# Mutating a minibinder against an SRPBCC family protein

The target is an SRPBCC family protein from Pseudomonadota.

Target sequence: MLLEVCHTLPLAVSVPLSRDTVWQRLWERVTFPQRWIDGVTACDVLWHAPKEAALTRRIAFGDRTFEERVTWQTGEWLRFVTQATPEYPGSLLTITLVERDAMRWSLTFSYRRFVRDGDATLPDGSDLSAWLAAAYRSADEAYVVALARALQAEQERR

Starting binder sequence: MEKVKRMLKQLASFMDHDLRKLFIYFAHLLDKGDYEKAIRLLTVIIEYLEKRYAKNPDERIKEIIKELKEIIKIVKEKI

The two are predicted to dock like this:
């Protein structure tokens, strides 16, 4: 079964921000995910093709590593394709930077991934995919809060 | 609850990406003090893994289930 999850989260800041300022901090998720993604312990860029707006990275969660192809459109969106393994069919995450005005920014997180159909329904009638959707949203909420806090503090120092 | 979070972090290294996301969510629920929802989540994960083990026995899955049951026991003591 294809699981699709999409949610838009506001950057809670009380200062005007430029698109470039927001993008620079968002870009750190690509090259320095240890700062922004809970559980990441290391990141190595294996291949970088800046003219193609693409790179391949290996990120570590403790003893496990994952390879991801990252593509982007500067100032607009980031896309992460996690490499499939026998245990994991892979996933696609797109983070889109949305500007309502200079004071109201948000990030849209769009996930597409494959989930095993026969194992999704549990004896109590709950759905593992619903718990996964809640987990994705929860992690993204924490990330957006941390991102907004960093942007706010940086702007106030200026 | 810091011991539980350290145990989850170690277990997450053995898990696929999705289960790792669920474990991080579990830790988040503990930080909020939502212990009843946290226990429901972990119980759901255990039931899922028990179904997988019954269909395709894997010692790694059995070991993970054992550790998760210990974690539930610890969290239930907080209630």
């Amino acid at each position: 079964m294809l699981l699709e999850v999409c949610h838009t989260l506001p950057l809670a800041v009380s200062v005007p921000l430029s698109r470039d300022t927001v993008w620079q901090r968002l870009w750190e998720r690509v090259t320095f995910p240890q700062r922004w993604i809970d559980g990441v312990t290391a990141c190595d860029v294996l291949w970088h093709a800046p003219k193609e707006a693409a790179l391949t990275r290996r990120i570590a969660f403790g003893d496990r590593t994952f390879e991801e192809r990252v593509t982007w459109q500067t100032g607009e969106w980031l896309r992460f394709v996690t490499q499939a393994t026998p245990e994991y069919p892979g996933s696609l995450l797109t983070i889109t930077l949305v500007e309502r005005d200079a004071m109201r920014w948000s990030l849209t997180f769009s996930y597409r991934r494959f989930v095993r159909d026969g194992d999704a329904t549990l004896p109590d009638g709950s759905d593992l995919s619903a718990w996964l959707a809640a987990a994705y949203r929860s992690a993204d909420e924490a990330y957006v809060v941390a991102l907004a806090r960093a942007l706010q503090a940086e702007q106030e120092r200026r | 609850m810091e011991k539980v979070k350290r145990m989850l972090k170690q277990l997450a290294s053995f898990m696929d990406h999705d289960l790792r996301k669920l474990f991080i969510y579990f830790a988040h629920l503990l930080d909020k003090g939502d212990y009843e929802k946290a226990i429901r989540l972990l119980t759901v994960i255990i039931e899922y893994l028990e179904k997988r083990y019954a269909k395709n026995p894997d010692e790694r899955i059995k070991e993970i289930i054992k550790e998760l049951k210990e974690i539930i026991k610890i969290v239930k003591e907080k209630i």

All structures and outcomes here are computational predictions, with nothing measured in a laboratory.

## Lys21→Thr + His28→Arg

Problem: The template, meaning the best design so far, is initially the starting binder. How do Lys21→Thr + His28→Arg in its second helix fare?

Solution: The calculation favors this candidate, which becomes the template. His28 only grazes target Ser138, whereas the longer, positive Arg28 forms a salt bridge with target Asp38 and packs against Ser138 and Ala139. Thr21 keeps lysine's contact with target Tyr136. Arginine is the likelier contributor, though neither mutation is tested alone.

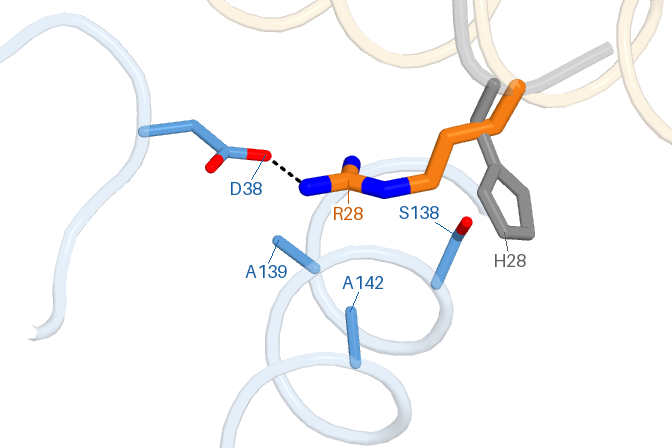
His28→Arg near target Asp38, Ser138 and Ala139, with the old side chain gray, the new one orange and target residues blue. Throughout, dashed lines are the polar contacts of just the one model drawn; only those that persist from model to model count as bonds in the text.

## Tyr25→Lys + Lys37→Phe

Problem: What follows from Tyr25→Lys + Lys37→Phe, in helices 2 and 3?

Solution: The pair is predicted to be severely damaging. In the template, both residues touch target Trp131, and Tyr25 also covers Ala134, Ala135 and Ser138. Lysine probably cannot replace that broad ring, but the candidate has no reliable pose to inspect.

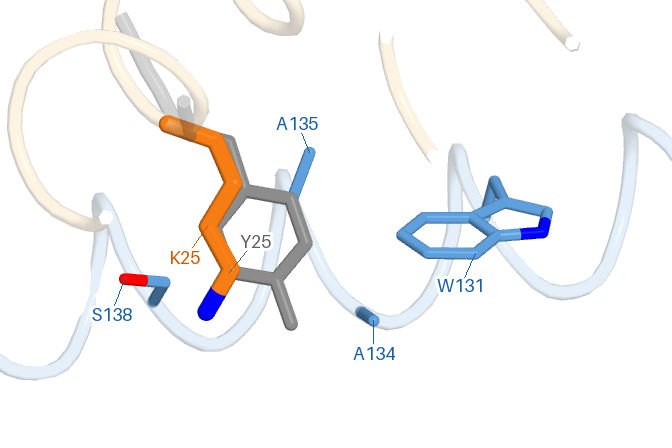
Tyr25→Lys with target Trp131, Ala134, Ala135 and Ser138.

## Met15→Ile + Tyr48→Gln

Problem: How does the binder respond to Met15→Ile + Tyr48→Gln, in a loop and helix 3?

Solution: It is predicted to bind better and becomes the template. Ile15 retains the backbone hydrogen bond to target Arg64, while Gln48 gives up tyrosine's packing on target Leu128 and just brushes Leu122. Elsewhere, binder His17, Arg28 and Lys32 gain contacts with target Phe61, Ser138 and Glu141, respectively, although Thr21 leaves target Tyr136. The benefit may therefore be indirect.

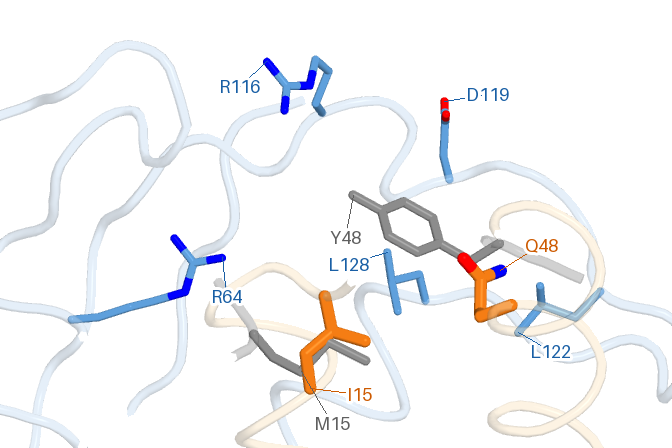
Met15→Ile + Tyr48→Gln with target Arg64, Leu122 and Leu128.

## Arg20→Lys + Ile24→Thr

Problem: What do Arg20→Lys + Ile24→Thr do in helix 2?

Solution: This candidate comes out behind in the prediction. Lys20 still meets target Phe61, and position 24 stays marginal, but binder Lys32 loses its salt bridge to target Glu141. Arginine's flat charged group may suit the phenylalanine ring better.

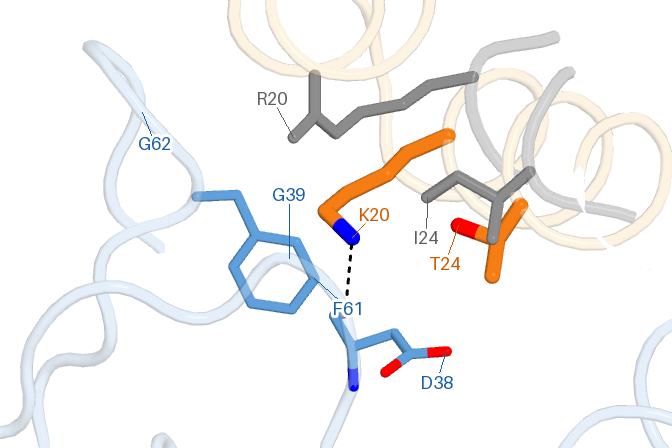
Arg20→Lys + Ile24→Thr with target Asp38, Gly39 and Phe61.

## Asp18→Glu + Arg28→Phe

Problem: How do Asp18→Glu + Arg28→Phe, both in helix 2, compare with the template?

Solution: They are strongly disfavored by the calculation. The longer Glu18 trades a salt bridge with target Arg113 for one with Arg116, approaching the like-charged Asp119. Phe28 cannot reproduce arginine's bonds to target Asp38 and Ser138. Either change could be responsible.

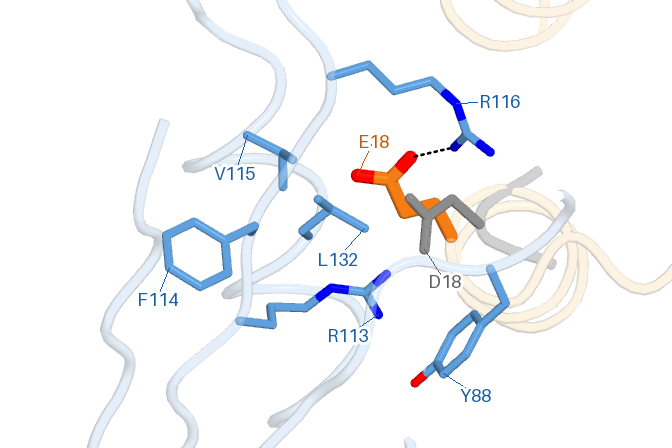
Asp18→Glu with target Arg113, Arg116 and Leu132.

## Ser13→Leu + Arg20→Ala

Problem: What is the effect of Ser13→Leu + Arg20→Ala, in helices 1 and 2?

Solution: The prediction is weaker binding. Leu13 gains contact with target Asp63, a poor partner for a hydrocarbon, and Ala20 offers target Phe61 less surface. Binder Ile15 also loses its hydrogen bond to target Arg64.

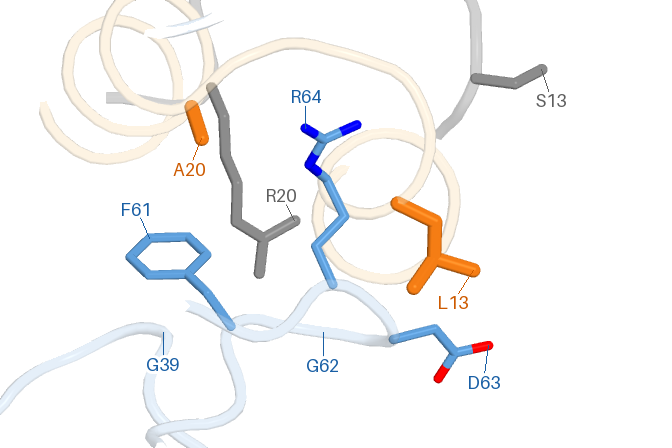
Ser13→Leu + Arg20→Ala with target Phe61, Asp63 and Arg64.

## Ser13→Leu + Phe14→Tyr

Problem: What happens with Ser13→Leu + Phe14→Tyr in helix 1?

Solution: The calculation disfavors them. Neither original residue has a lasting target contact, nor does Tyr14. Leu13 again meets target Asp63, while binder Arg28 and Lys32 lose bonds to target Ser138 and Glu141. Leucine is a shared suspect, without being isolated.

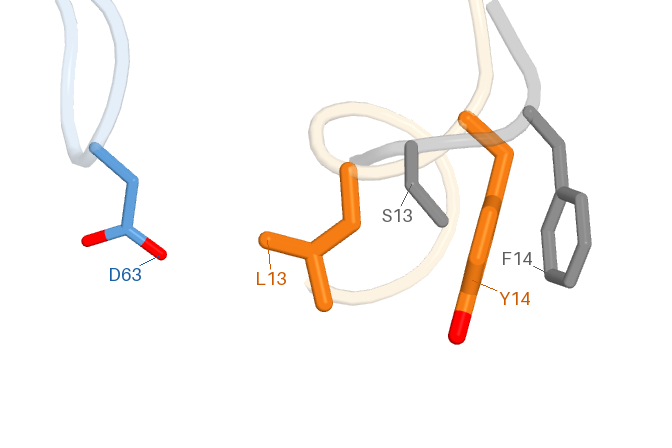
Ser13→Leu + Phe14→Tyr with target Asp63.

## His17→Tyr + Glu47→Arg

Problem: Where do His17→Tyr + Glu47→Arg, in helices 2 and 3, leave the binder?

Solution: It falls behind in the prediction. Tyr17 keeps histidine's aromatic partners, target Phe61, Phe66 and Tyr88. Arg47 merely skims the target loop where Glu47 rests on Pro123, and binder Arg28 loses some contacts. The cause remains unclear.

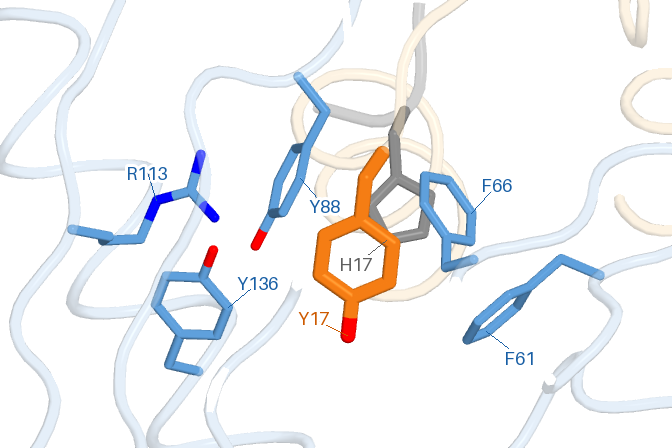
His17→Tyr with target Phe61, Phe66 and Tyr88.

## His17→Trp + Asp18→Trp

Problem: How do the neighboring helix 2 mutations His17→Trp + Asp18→Trp fare?

Solution: They are predicted to be damaging. Trp17 shifts from target Phe61 and Phe66 toward Arg113 and Val115. Trp18 reaches target Asp119, Leu122 and Leu128 but forfeits the Arg113 salt bridge. The bulky rings seem to displace this end of the helix.

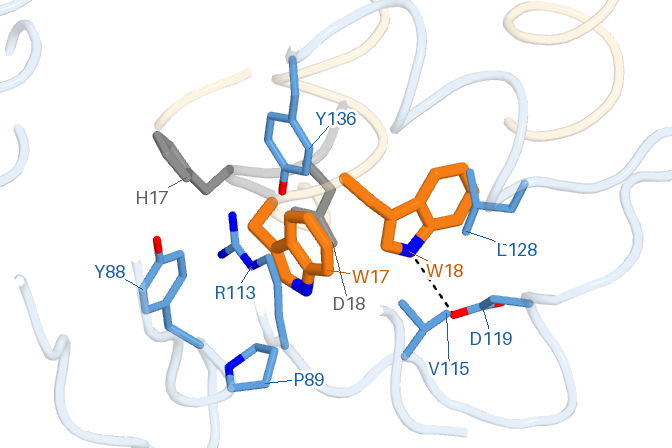
His17→Trp + Asp18→Trp with target Tyr88, Arg113, Val115 and Asp119.

## Asp16→Pro + His17→Gln

Problem: What comes of Asp16→Pro + His17→Gln, where the loop enters helix 2?

Solution: The pair is predicted to be tolerated, with little change, and the template stays. Position 16 still only grazes target Arg64, and Gln17 keeps target Phe66 and Tyr88 while losing Phe61. Binder Asp18 exchanges its salt bridge with target Arg113 for a backbone hydrogen bond, so that bridge appears replaceable.

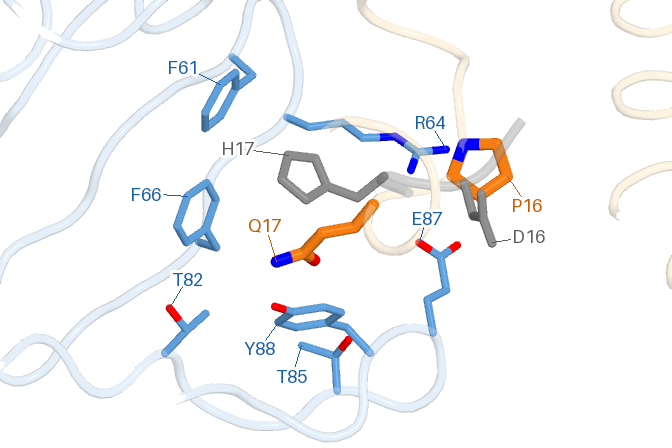
Asp16→Pro + His17→Gln with target Phe61, Arg64, Phe66 and Tyr88.

## Arg20→Glu + Leu41→Phe

Problem: What do Arg20→Glu + Leu41→Phe do in helices 2 and 3?

Solution: The candidate is predicted to bind far worse. Glu20 reverses the charge facing target Phe61, and Phe41 may crowd target Trp131, where leucine packs. With no dependable pose, both explanations are conjecture.

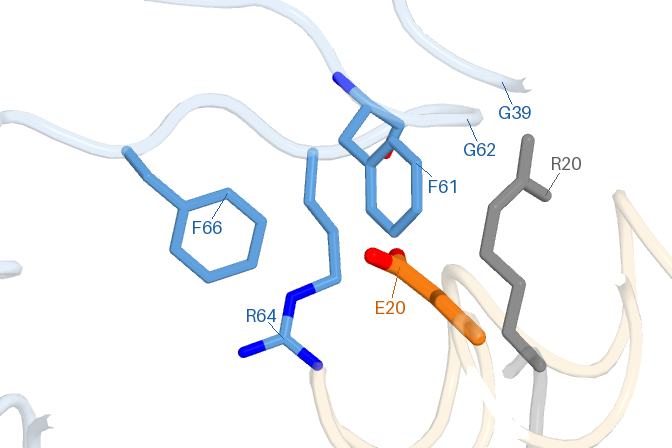
Arg20→Glu with target Phe61, Arg64 and Phe66.

## Arg28→Val + Arg40→Leu

Problem: How does the interface take Arg28→Val + Arg40→Leu, in helices 2 and 3?

Solution: Heavy damage is predicted. Val28 scarcely reaches target Ser138, and Leu40 retains only the packing on target Trp131. The salt bridges to target Asp38 and Asp124 both vanish, suggesting that these sites want charge as well as contact.

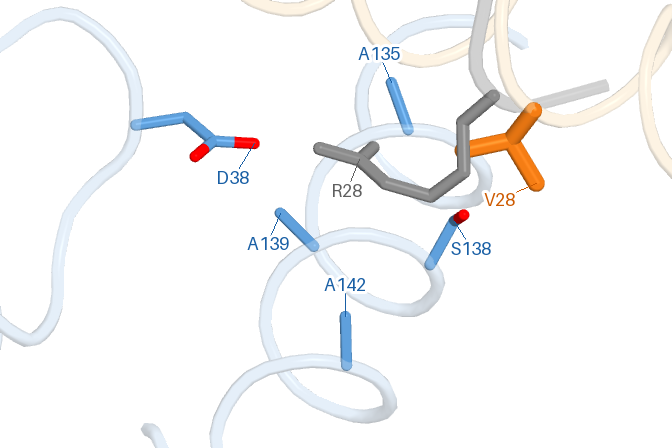
Arg28→Val with target Asp38, Ser138 and Ala139.

## Asp18→Glu + Arg40→Asn

Problem: What results from Asp18→Glu + Arg40→Asn, in helices 2 and 3?

Solution: This candidate comes out far behind in the prediction. Glu18 again leaves target Arg113 for Arg116, close to the negative Asp119. The short, neutral Asn40 touches target Trp131 but loses the bridge to Asp124. Both changes plausibly spoil the charge pairing.

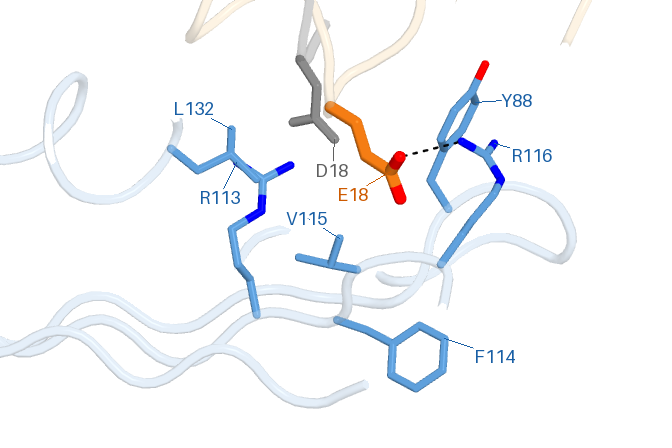
Asp18→Glu with target Arg113, Arg116 and Leu132.

## Arg20→Met + Tyr25→Ile

Problem: How do Arg20→Met + Tyr25→Ile perform in helix 2?

Solution: The calculation strongly disfavors them and finds no trustworthy pose. Met20 removes the charge beside target Phe61, and Ile25 removes the ring beside target Trp131. Hydrophobicity alone may be insufficient at one or both sites.

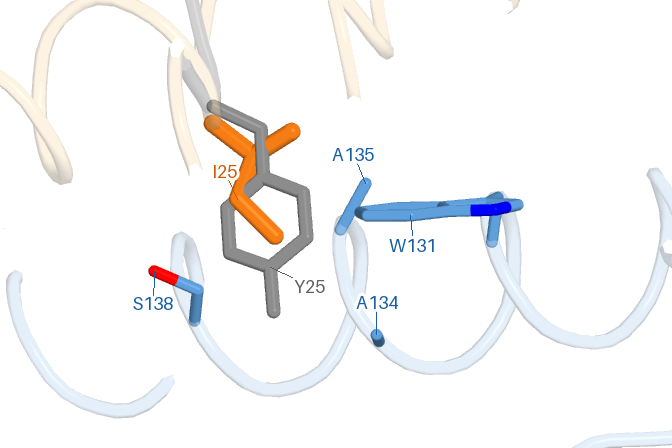
Tyr25→Ile with target Trp131, Ala134, Ala135 and Ser138.

## His17→Leu + Asp18→Tyr

Problem: What is the outcome of His17→Leu + Asp18→Tyr in helix 2?

Solution: Much weaker binding is predicted. Leu17 loses target Phe61, but so does the tolerated Gln17. That points tentatively to Tyr18, which sacrifices the salt bridge with target Arg113 and extends its bulk toward Asp119 and Leu128.

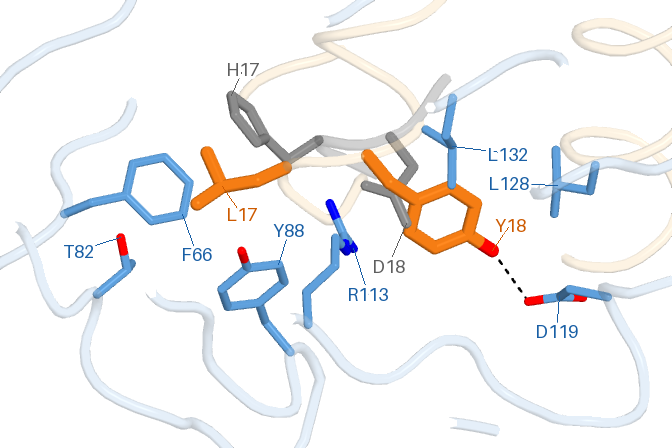
His17→Leu + Asp18→Tyr with target Phe66, Tyr88, Arg113 and Asp119.

## Tyr25→Gln + Arg40→Lys

Problem: How do Tyr25→Gln + Arg40→Lys, in helices 2 and 3, affect the design?

Solution: They are predicted to be highly damaging. Of tyrosine's target partners, Gln25 keeps only Ala135. Lys40 stays on target Trp131 but misses Asp124 despite its positive charge, so arginine's reach and shape may matter.

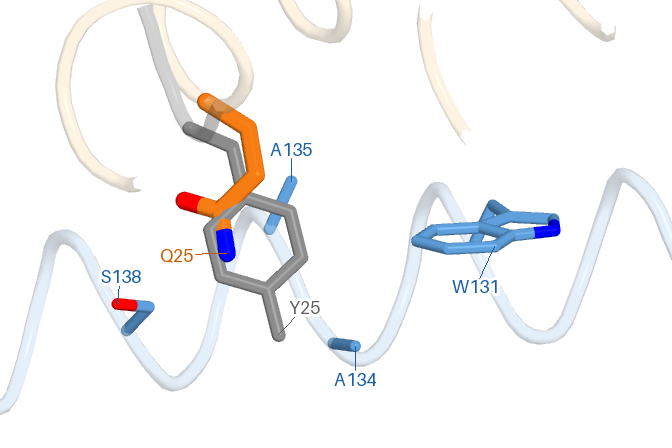
Tyr25→Gln with target Trp131, Ala134, Ala135 and Ser138.

## What this target wants from a binder

The best design carries Met15→Ile + Lys21→Thr + His28→Arg + Tyr48→Gln. It is predicted to bind better than the starting binder, with a confidently modelled interface.

Final sequence: MEKVKRMLKQLASFIDHDLRTLFIYFARLLDKGDYEKAIRLLTVIIEQLEKRYAKNPDERIKEIIKELKEIIKIVKEKI

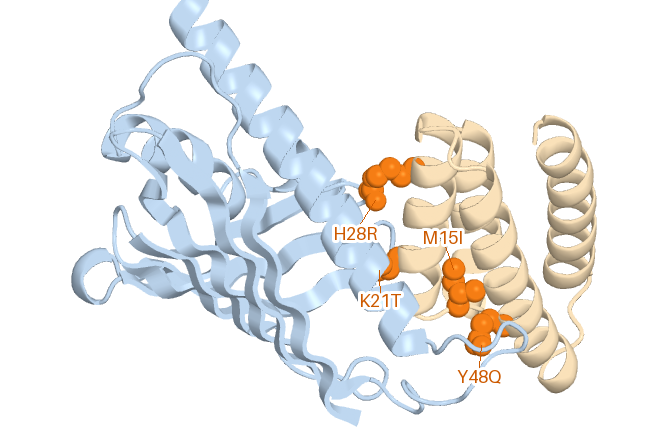
The final complex, with the target pale blue, the binder pale orange and side chains that differ from the start as orange spheres.

Because mutations come in pairs, the preferences at single positions are inferred. The predictions favor surrounding target Trp131 with binder Leu22, Tyr25, Leu41, Val44 and the long side chains of Lys37 and Arg40. A broad aromatic ring appears especially useful at position 25.

Around that core, they favor binder arginines at 28 and 40 for target Asp38 and Asp124, and at 20 against target Phe61. Binder Lys32 adds a salt bridge to target Glu141, and the backbone of Ile15 bonds to target Arg64. The short, acidic Asp18 suits target Arg113, while a medium-sized polar residue at 17, histidine or glutamine, suits target Phe66 and Tyr88.

The predictions argue against larger side chains at binder position 18, large rings or leucine at 17, leucine at 13, and replacing Tyr25 or any of those arginines.